# Reading a nanobody's interface with a bacterial polyketide cyclase

The target, a bacterial polyketide cyclase: MIEIDESCEVRASAQVLWQVITDFDRYADWNPFVIACAADLREGQPIDMKVQLFKHFAQPQRETIFEVNPGVAFRYGLGPGRLGALSSLRSHEVQPRGSDQSLYRSHFRLTGWLAPLTKVWLGQRLEHGFRAMTQALVTQAEALPPPLEPRP

The starting nanobody (VHH): QVQLQQSGGGLVQAGGSLRLSCAASGRTSSIDAMGWFRQAPGKEREFVGGIILITDLTTYADSVRGRFTISRDDAKATVYLQMNSLKPEDTAVYYCATATFVFGGGPFSVEFIWGQGTQVTVSS

Computed backbone of the complex, before any changes:
Amino acid sequence: MIEIDESCEVRASAQVLWQVITDFDRYADWNPFVIACAADLREGQPIDMKVQLFKHFAQPQRETIFEVNPGVAFRYGLGPGRLGALSSLRSHEVQPRGSDQSLYRSHFRLTGWLAPLTKVWLGQRLEHGFRAMTQALVTQAEALPPPLEPRP
Amino acid sequence: QVQLQQSGGGLVQAGGSLRLSCAASGRTSSIDAMGWFRQAPGKEREFVGGIILITDLTTYADSVRGRFTISRDDAKATVYLQMNSLKPEDTAVYYCATATFVFGGGPFSVEFIWGQGTQVTVSS
Repeated sequence: MIEIDESCEVRASAQVLWQVITDFDRYADWNPFVIACAADLREGQPIDMKVQLFKHFAQPQRETIFEVNPGVAFRYGLGPGRLGALSSLRSHEVQPRGSDQSLYRSHFRLTGWLAPLTKVWLGQRLEHGFRAMTQALVTQAEALPPPLEPRP
Repeated sequence: QVQLQQSGGGLVQAGGSLRLSCAASGRTSSIDAMGWFRQAPGKEREFVGGIILITDLTTYADSVRGRFTISRDDAKATVYLQMNSLKPEDTAVYYCATATFVFGGGPFSVEFIWGQGTQVTVSS
């Protein structure tokens, strides 16, 4: 089993953080790990990614959206594969901490009888990539202005 | 290409033992893991146990844990399934399979190559 958890405070509202993480068409602008993404954020729909696990090649990856809690969390992964070999879950969660503060939580779990092989081959690359994505997400969210309101 | 040739199997009384063999030939250096699977009549093929070759880490299904042991002989490119304390419920065709990561298919894409199957029958 592989399990990777990250948590960090963000100087942006949960609403802004949610908007950044779910604006999949904009991932190429900020995300060093998932360098392209396309999805309709609804349960059962595919999420198509290009994942930069290797220096010279971003790998295509199609997964399935398992759960959407709008403004709060979404989860996706590979369901139970052929004969229990690999199954994955990736979760993104935003939590309010005040008007301009939030907590970001990222969770990744990989299970199946081949998971130990994936850990040996890709474990450090996955940890590095998830960390880089988290740091870039925080930077992107903190750089955005507060939600605009009409001025009188 | 990788080819898998299975041997062993047969008829045994409950409580007995058998050892199955799975010999790989061809491009064996590309094999990352070997798995054992079984299929009883009228049922789906199920995972029995597997070994990660670089680490020798073994994993077993709960139904066989403590009774079955996977081992290997690198010189012969062969993986074994030692089956002890056999029960009538263990009656099935047993398959070995390689597992190899597939280039260009994503980081979790895996291909299986199957052996021909070996009948194991456990009489009560």

The site was mostly hydrophobic. Target W113 lay among the binder's A33, F37, F47, T59 and F112, and the adjoining target helix (L114, P116, L117, T118, V120, W121) met all three CDR loops. CDR3 also reached the target's strands, and the framework touched target L83.

The structures and effects described here all came from computational prediction, with none measured. Numbering is sequential along each chain rather than by an antibody scheme, and each candidate was built on and compared with the best design so far.

## Around target W113 and the neighboring strands

The first candidate, A99G with F112E, was predicted to destabilize the complex severely. The binder's A99 had rested on target L114, and its F112 on target W113. No reliable pose emerged afterward. Removing a methyl group and swapping a ring for a charge plausibly left this oily patch poorly covered.

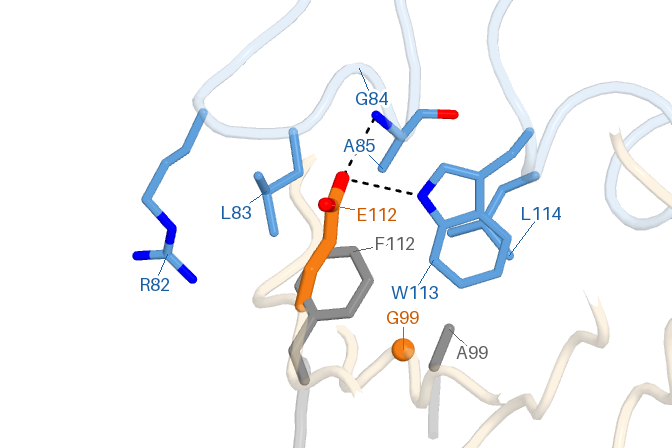
F112E and A99G near target L83, W113 and L114, with old side chains gray, new ones orange and target residues blue, as in the other close-ups. In every panel, a dashed line is a polar contact in that particular model; the text counts only contacts that most of the models share.

G35N with F108Y sharply reduced predicted binding. The binder's G35 had grazed target W113, while its F108 sat against target L78, F108, L110 and T118. The variant could not be placed confidently. Asparagine may have crowded the tryptophan, or the tyrosine hydroxyl may have been unwelcome in largely nonpolar surroundings.

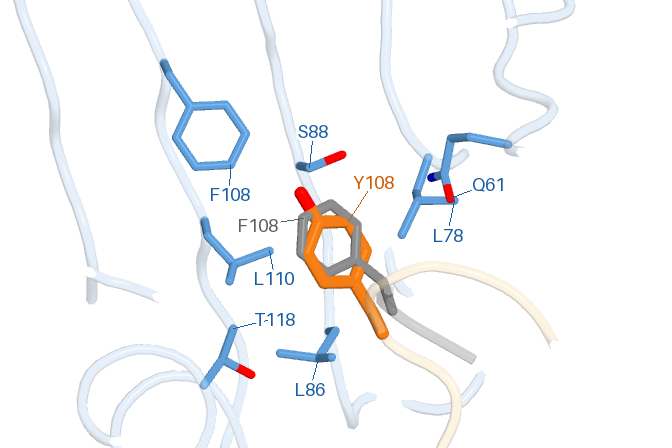
F108Y among target L78, L86, F108, L110 and T118.

G104K with P107H was a predicted setback. The binder's G104 had brushed target P60, but lysine found no consistent partner. Histidine at 107 lay on P60, giving up proline's contacts with target L53 and Q61. The binder's F108 also left target L78, L110 and T118, suggesting that the loop had been reshaped.

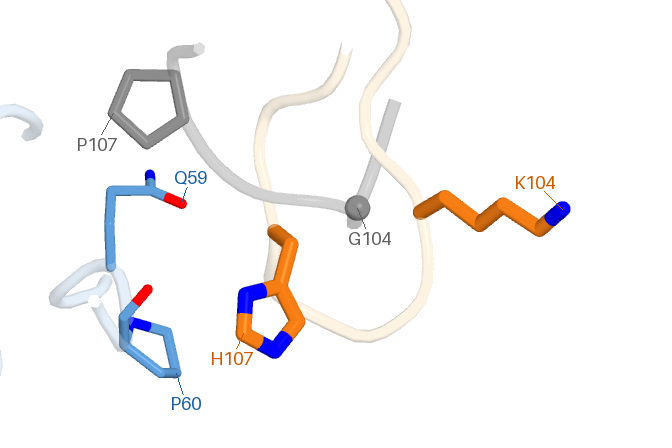
P107H and G104K near target Q59 and P60, with the old binder overlaid on the new pose.

## The helix and the loop before it

Introducing I52F and F101W gave much looser modelled binding. The binder's I52 had covered target L114 and L117, and its F101 had covered L117, T118 and W121. With both enlarged, no dependable pose remained, perhaps because the helix left little room for more bulk.

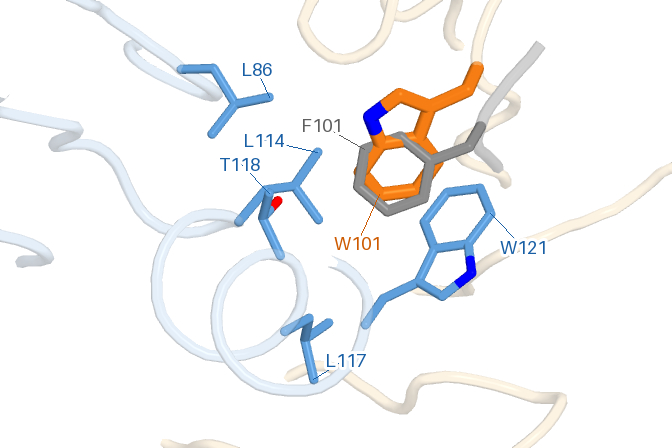
F101W beside target L117, T118 and W121.

According to the prediction, G50A with I52V made the binder worse at holding the target. Its G50 had only skimmed target W113, and again the pose was uncertain. An added methyl could have crowded W113, while the shorter valine could have weakened the packing isoleucine provided on target L114 and L117.

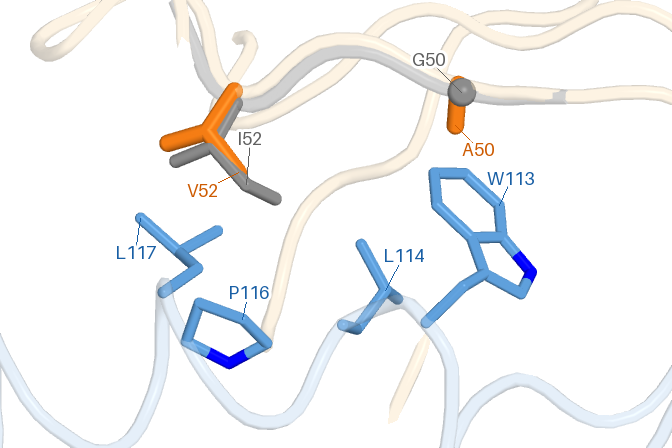
I52V and G50A near target W113, L114 and L117, with the variant overlaid on the earlier design's pose.

F103L with F112Y was predicted to stabilize the complex, and both were carried forward. The binder's F103 had no regular partner, and leucine only grazed target Q59. At 112, tyrosine kept phenylalanine's contact with target W113, added packing on R82 and L83, and hydrogen-bonded to W113 and the R82 backbone. The binder's R45 also reached L83, and its V110 backbone bonded to R82. A ring with a polar tip seemed suited to this partly polar edge, although the two substitutions were not tested separately.

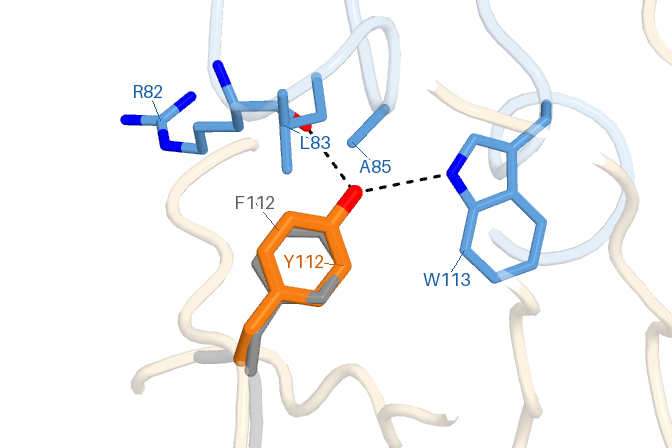
F112Y beside target R82, L83 and W113.

F101L with G104D boosted predicted binding and joined the best design so far. Leucine at 101 retained the ring's contacts with target L117 and W121, trading L86 for T118. Aspartate at 104 gave up glycine's faint contacts with target F57, Q59 and P60. Elsewhere, the binder's A99 gained target W113 and its V110 gained R82, but its F108 lost target F108 and T118, and its Y112 lost the bond to W113. This mixed exchange did not clearly explain the gain.

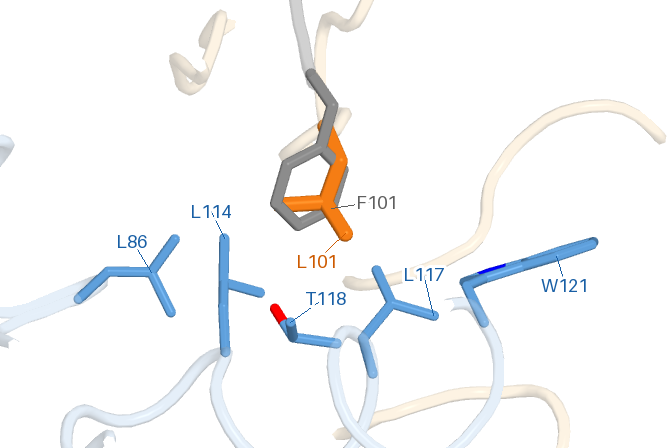
F101L facing target L117, T118 and W121.

## CDR3 and the flanks of the site

A33I with L103H was a major setback in the model. The binder's A33 had lain against target W113, and its L103 by now touched target F54. No trustworthy pose was found. Branched isoleucine may not have fitted where alanine did, and histidine offered a more polar surface than leucine.

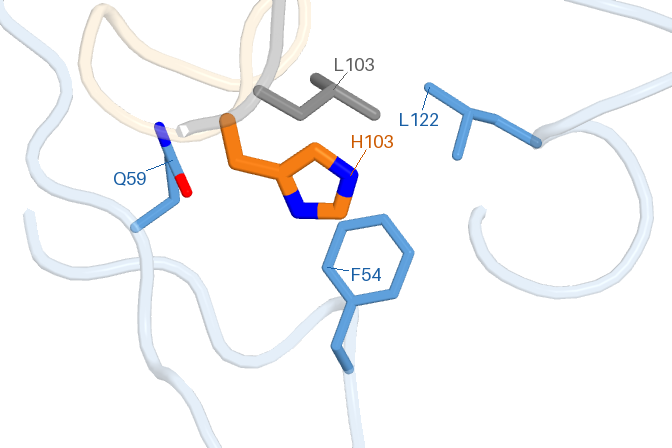
L103H near target F54, Q59 and L122.

With A99L and F108I, computed binding became far looser. Leucine at 99 reached the same target residues as alanine, W113 and L114. Isoleucine at 108 lost the ring's packing on target L86 and merely brushed L53, P60, Q61 and L122. The binder's L103 left target F54, and its V110 left R82 and A85, consistent with a less well seated CDR3.

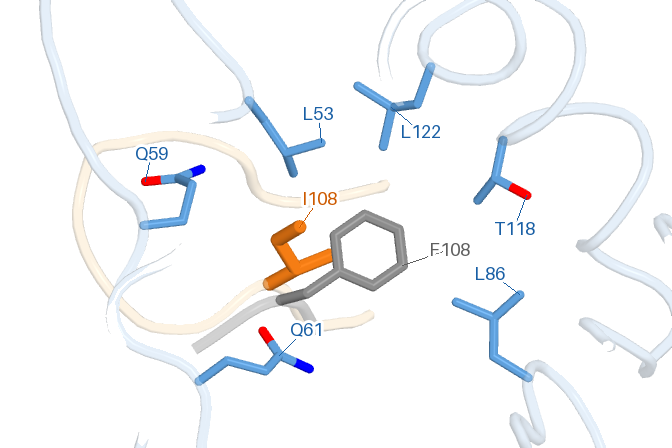
F108I near target L53, Q61, L86 and L122.

L103T with Y112Q left the binder much worse at holding the target, by the prediction. Threonine at 103 lost target F54 and only skimmed Q59. Glutamine at 112 lost tyrosine's packing on target R82 and L83 and its bond to the R82 backbone, just grazing A85 and W113. The binder's P107 and F108 gained contacts, but its I52, I54 and T59 lost target L114, V120 and W113, respectively. Polarity alone apparently could not replace the larger nonpolar surfaces.

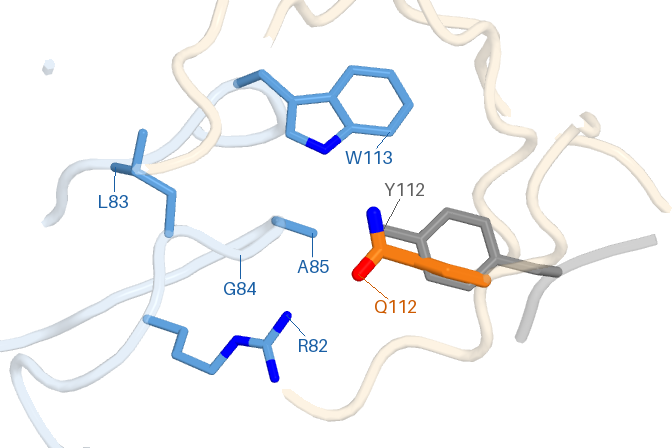
Y112Q beside target R82, L83, A85 and W113.

## Target L117 and its surroundings

D32S with I52M was expected to destabilize the complex greatly. The binder's D32 had pressed on target L117, whereas serine made only glancing contact with L117 and W121. Methionine at 52 kept target L114 and reached W113, but abandoned P116 and L117. The binder's I54 also lost target V120, and its V110 lost R82. A flexible chain may have followed the helix less closely than branched isoleucine.

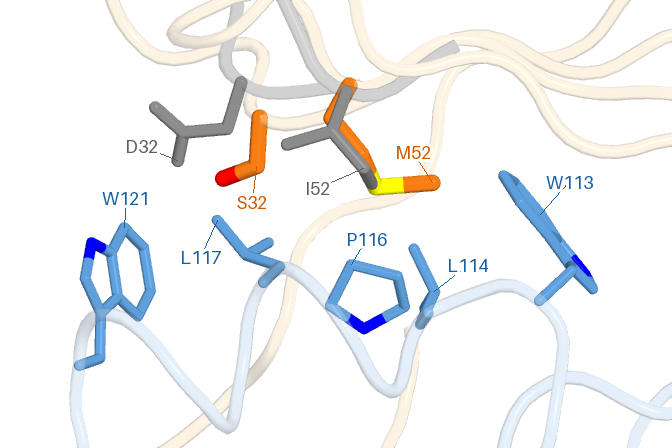
I52M and D32S along target W113, L114, P116 and L117.

D32G with V110Y did not appreciably alter predicted binding, and was not kept. Glycine at 32 lost most of the contact with target L117. Tyrosine at 110 kept valine's packing on target L86 and L114, dropped R82 and A85, and hydrogen-bonded to T118. Gains elsewhere, including a bond from the binder's L103 backbone to target Q59, came with losses at its I52 and L101. The changes may simply have balanced out.

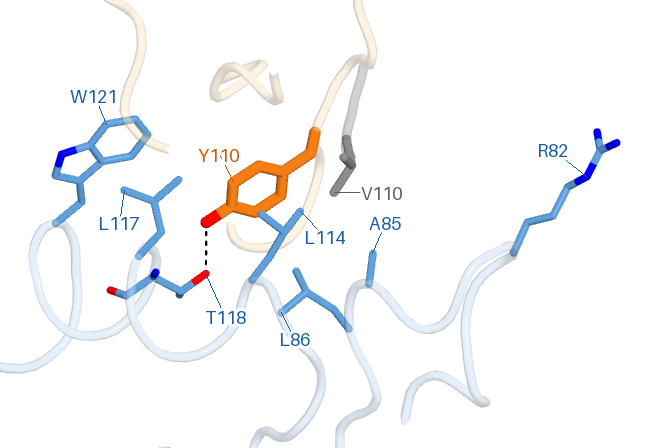
V110Y near target L86, L114 and T118.

D32L with G35R was a severe predicted setback. The binder's D32 had met target L117 and its G35 had lightly touched W113, but the variant had no convincing pose. Leucine would seem chemically compatible with L117, so a long, charged arginine beside W113 was a plausible, unproven cause.

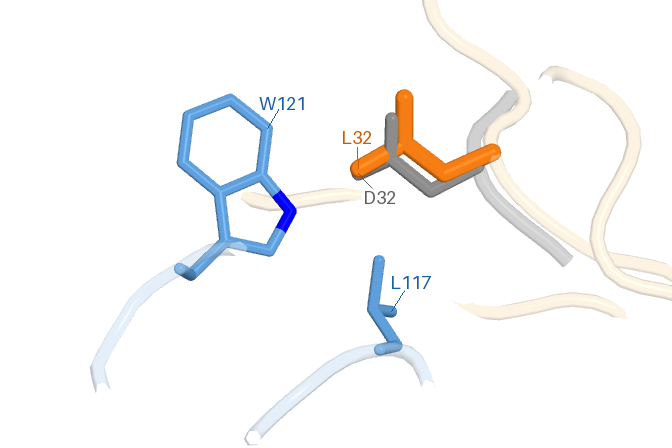
D32L near target L117 and W121, with the variant overlaid on the earlier design's pose.

Introducing D32G and Y112S loosened modelled binding drastically. Glycine at 32 no longer held target L117. Serine at 112 hydrogen-bonded to target W113 but lost tyrosine's contacts with R82 and L83. The pose shifted, and the binder's F37, F47 and I52 lost target L83, W113 and L114, respectively. Since D32G had appeared in a neutral pair, the missing ring was the likelier cause, though it was not isolated.

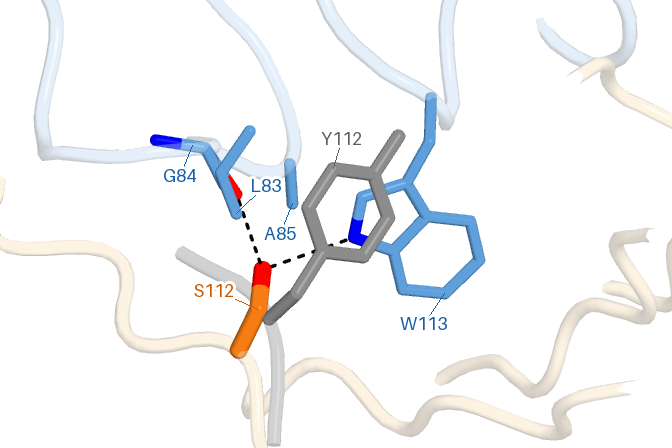
Y112S near target L83, A85 and W113, with the old binder overlaid on the new pose.

## The middle of CDR3

The prediction had P107V with F108V making the binder worse at holding the target. At 107, both proline and valine only brushed target P60 and Q61. Valine at 108 replaced the ring's packing on target L86 with faint touches on Q61, L78 and L86. The binder's L101 gained target L114, while its I54 lost V120. Valine was probably too short for this hollow, and losing proline may have relaxed the loop.

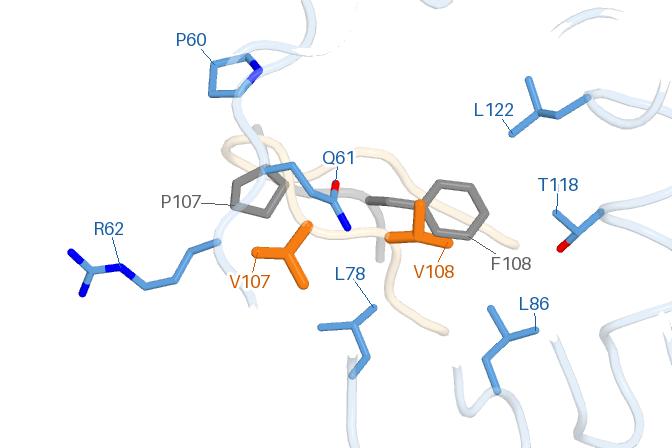
F108V and P107V near target P60, Q61, L78 and L86.

G105R with S109A stabilized the predicted complex and became the best design so far. Arginine at 105 only grazed target P60, as glycine had, and alanine at 109 lost serine's light contact with target R82. Elsewhere, the binder's E44 formed a salt bridge with R82 and its L103 backbone bonded to target Q59, while L103 left target F54 and the binder's V110 left R82 and A85. The benefit was probably indirect, perhaps through a change in loop shape.

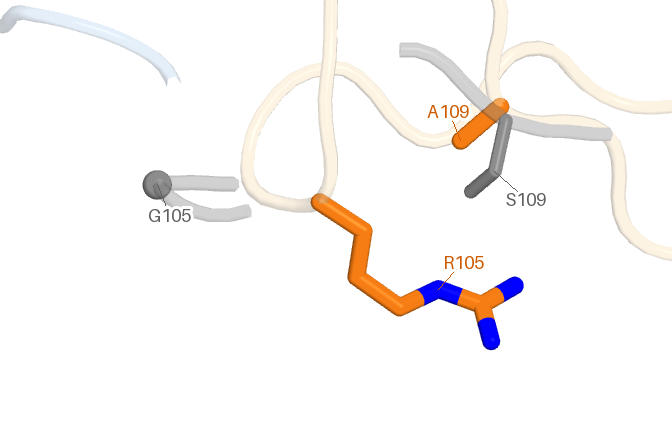
G105R and S109A, with the old binder overlaid on the new pose and no target residue close enough to draw.

T58K with V110I left predicted binding essentially unaltered, and neither was retained. Neither threonine nor lysine at 58 engaged the target consistently. Isoleucine at 110 kept valine's contact with target L114 and added R82 and A85, so extra contact did not necessarily mean a better design.

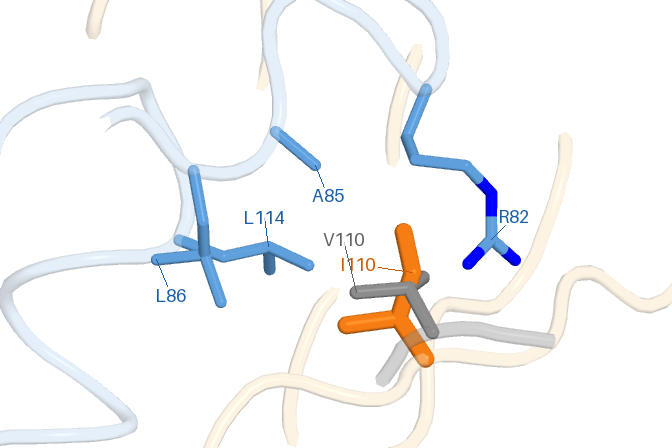
V110I beside target R82, A85 and L114.

## What this target wants from a binder

The best design overall carried F101L, F103L, G104D, G105R, S109A and F112Y. Its modelled interface was confident, and it was predicted to bind far better than the starting nanobody.

Its sequence: QVQLQQSGGGLVQAGGSLRLSCAASGRTSSIDAMGWFRQAPGKEREFVGGIILITDLTTYADSVRGRFTISRDDAKATVYLQMNSLKPEDTAVYYCATATLVLDRGPFAVEYIWGQGTQVTVSS

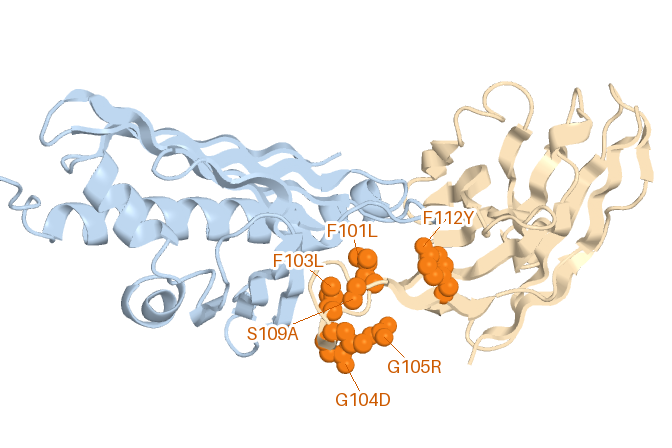
The whole final complex, with the target pale blue, the binder pale orange and side chains that differ from the start as orange spheres.

The predictions favored close hydrophobic coverage of target W113 and the adjoining helix. The binder's A33, F37, F47, I52, T59 and A99 surrounded W113, while its D32, I52, I54, L57, L101 and V110 lined the helix. They favored keeping positions 33, 35, 50 and 99 small, with isoleucine at 52 and leucine at 101.

In CDR3, they favored proline at 107, phenylalanine at 108 against target L78, L86, F108, L110 and T118, and tyrosine at 112, which finally packed on target L83. Position 110 appeared more tolerant. Polar links belonged at the edges, from the binder's E44 to target R82 and from its L103 backbone to target Q59, and new charges were accepted at 104 and 105, largely clear of the target.

Because substitutions came in pairs, these preferences remain inferences. The predictions argued against adding bulk around target W113, replacing the binder's F108 or I52, and removing the aromatic ring at binder position 112.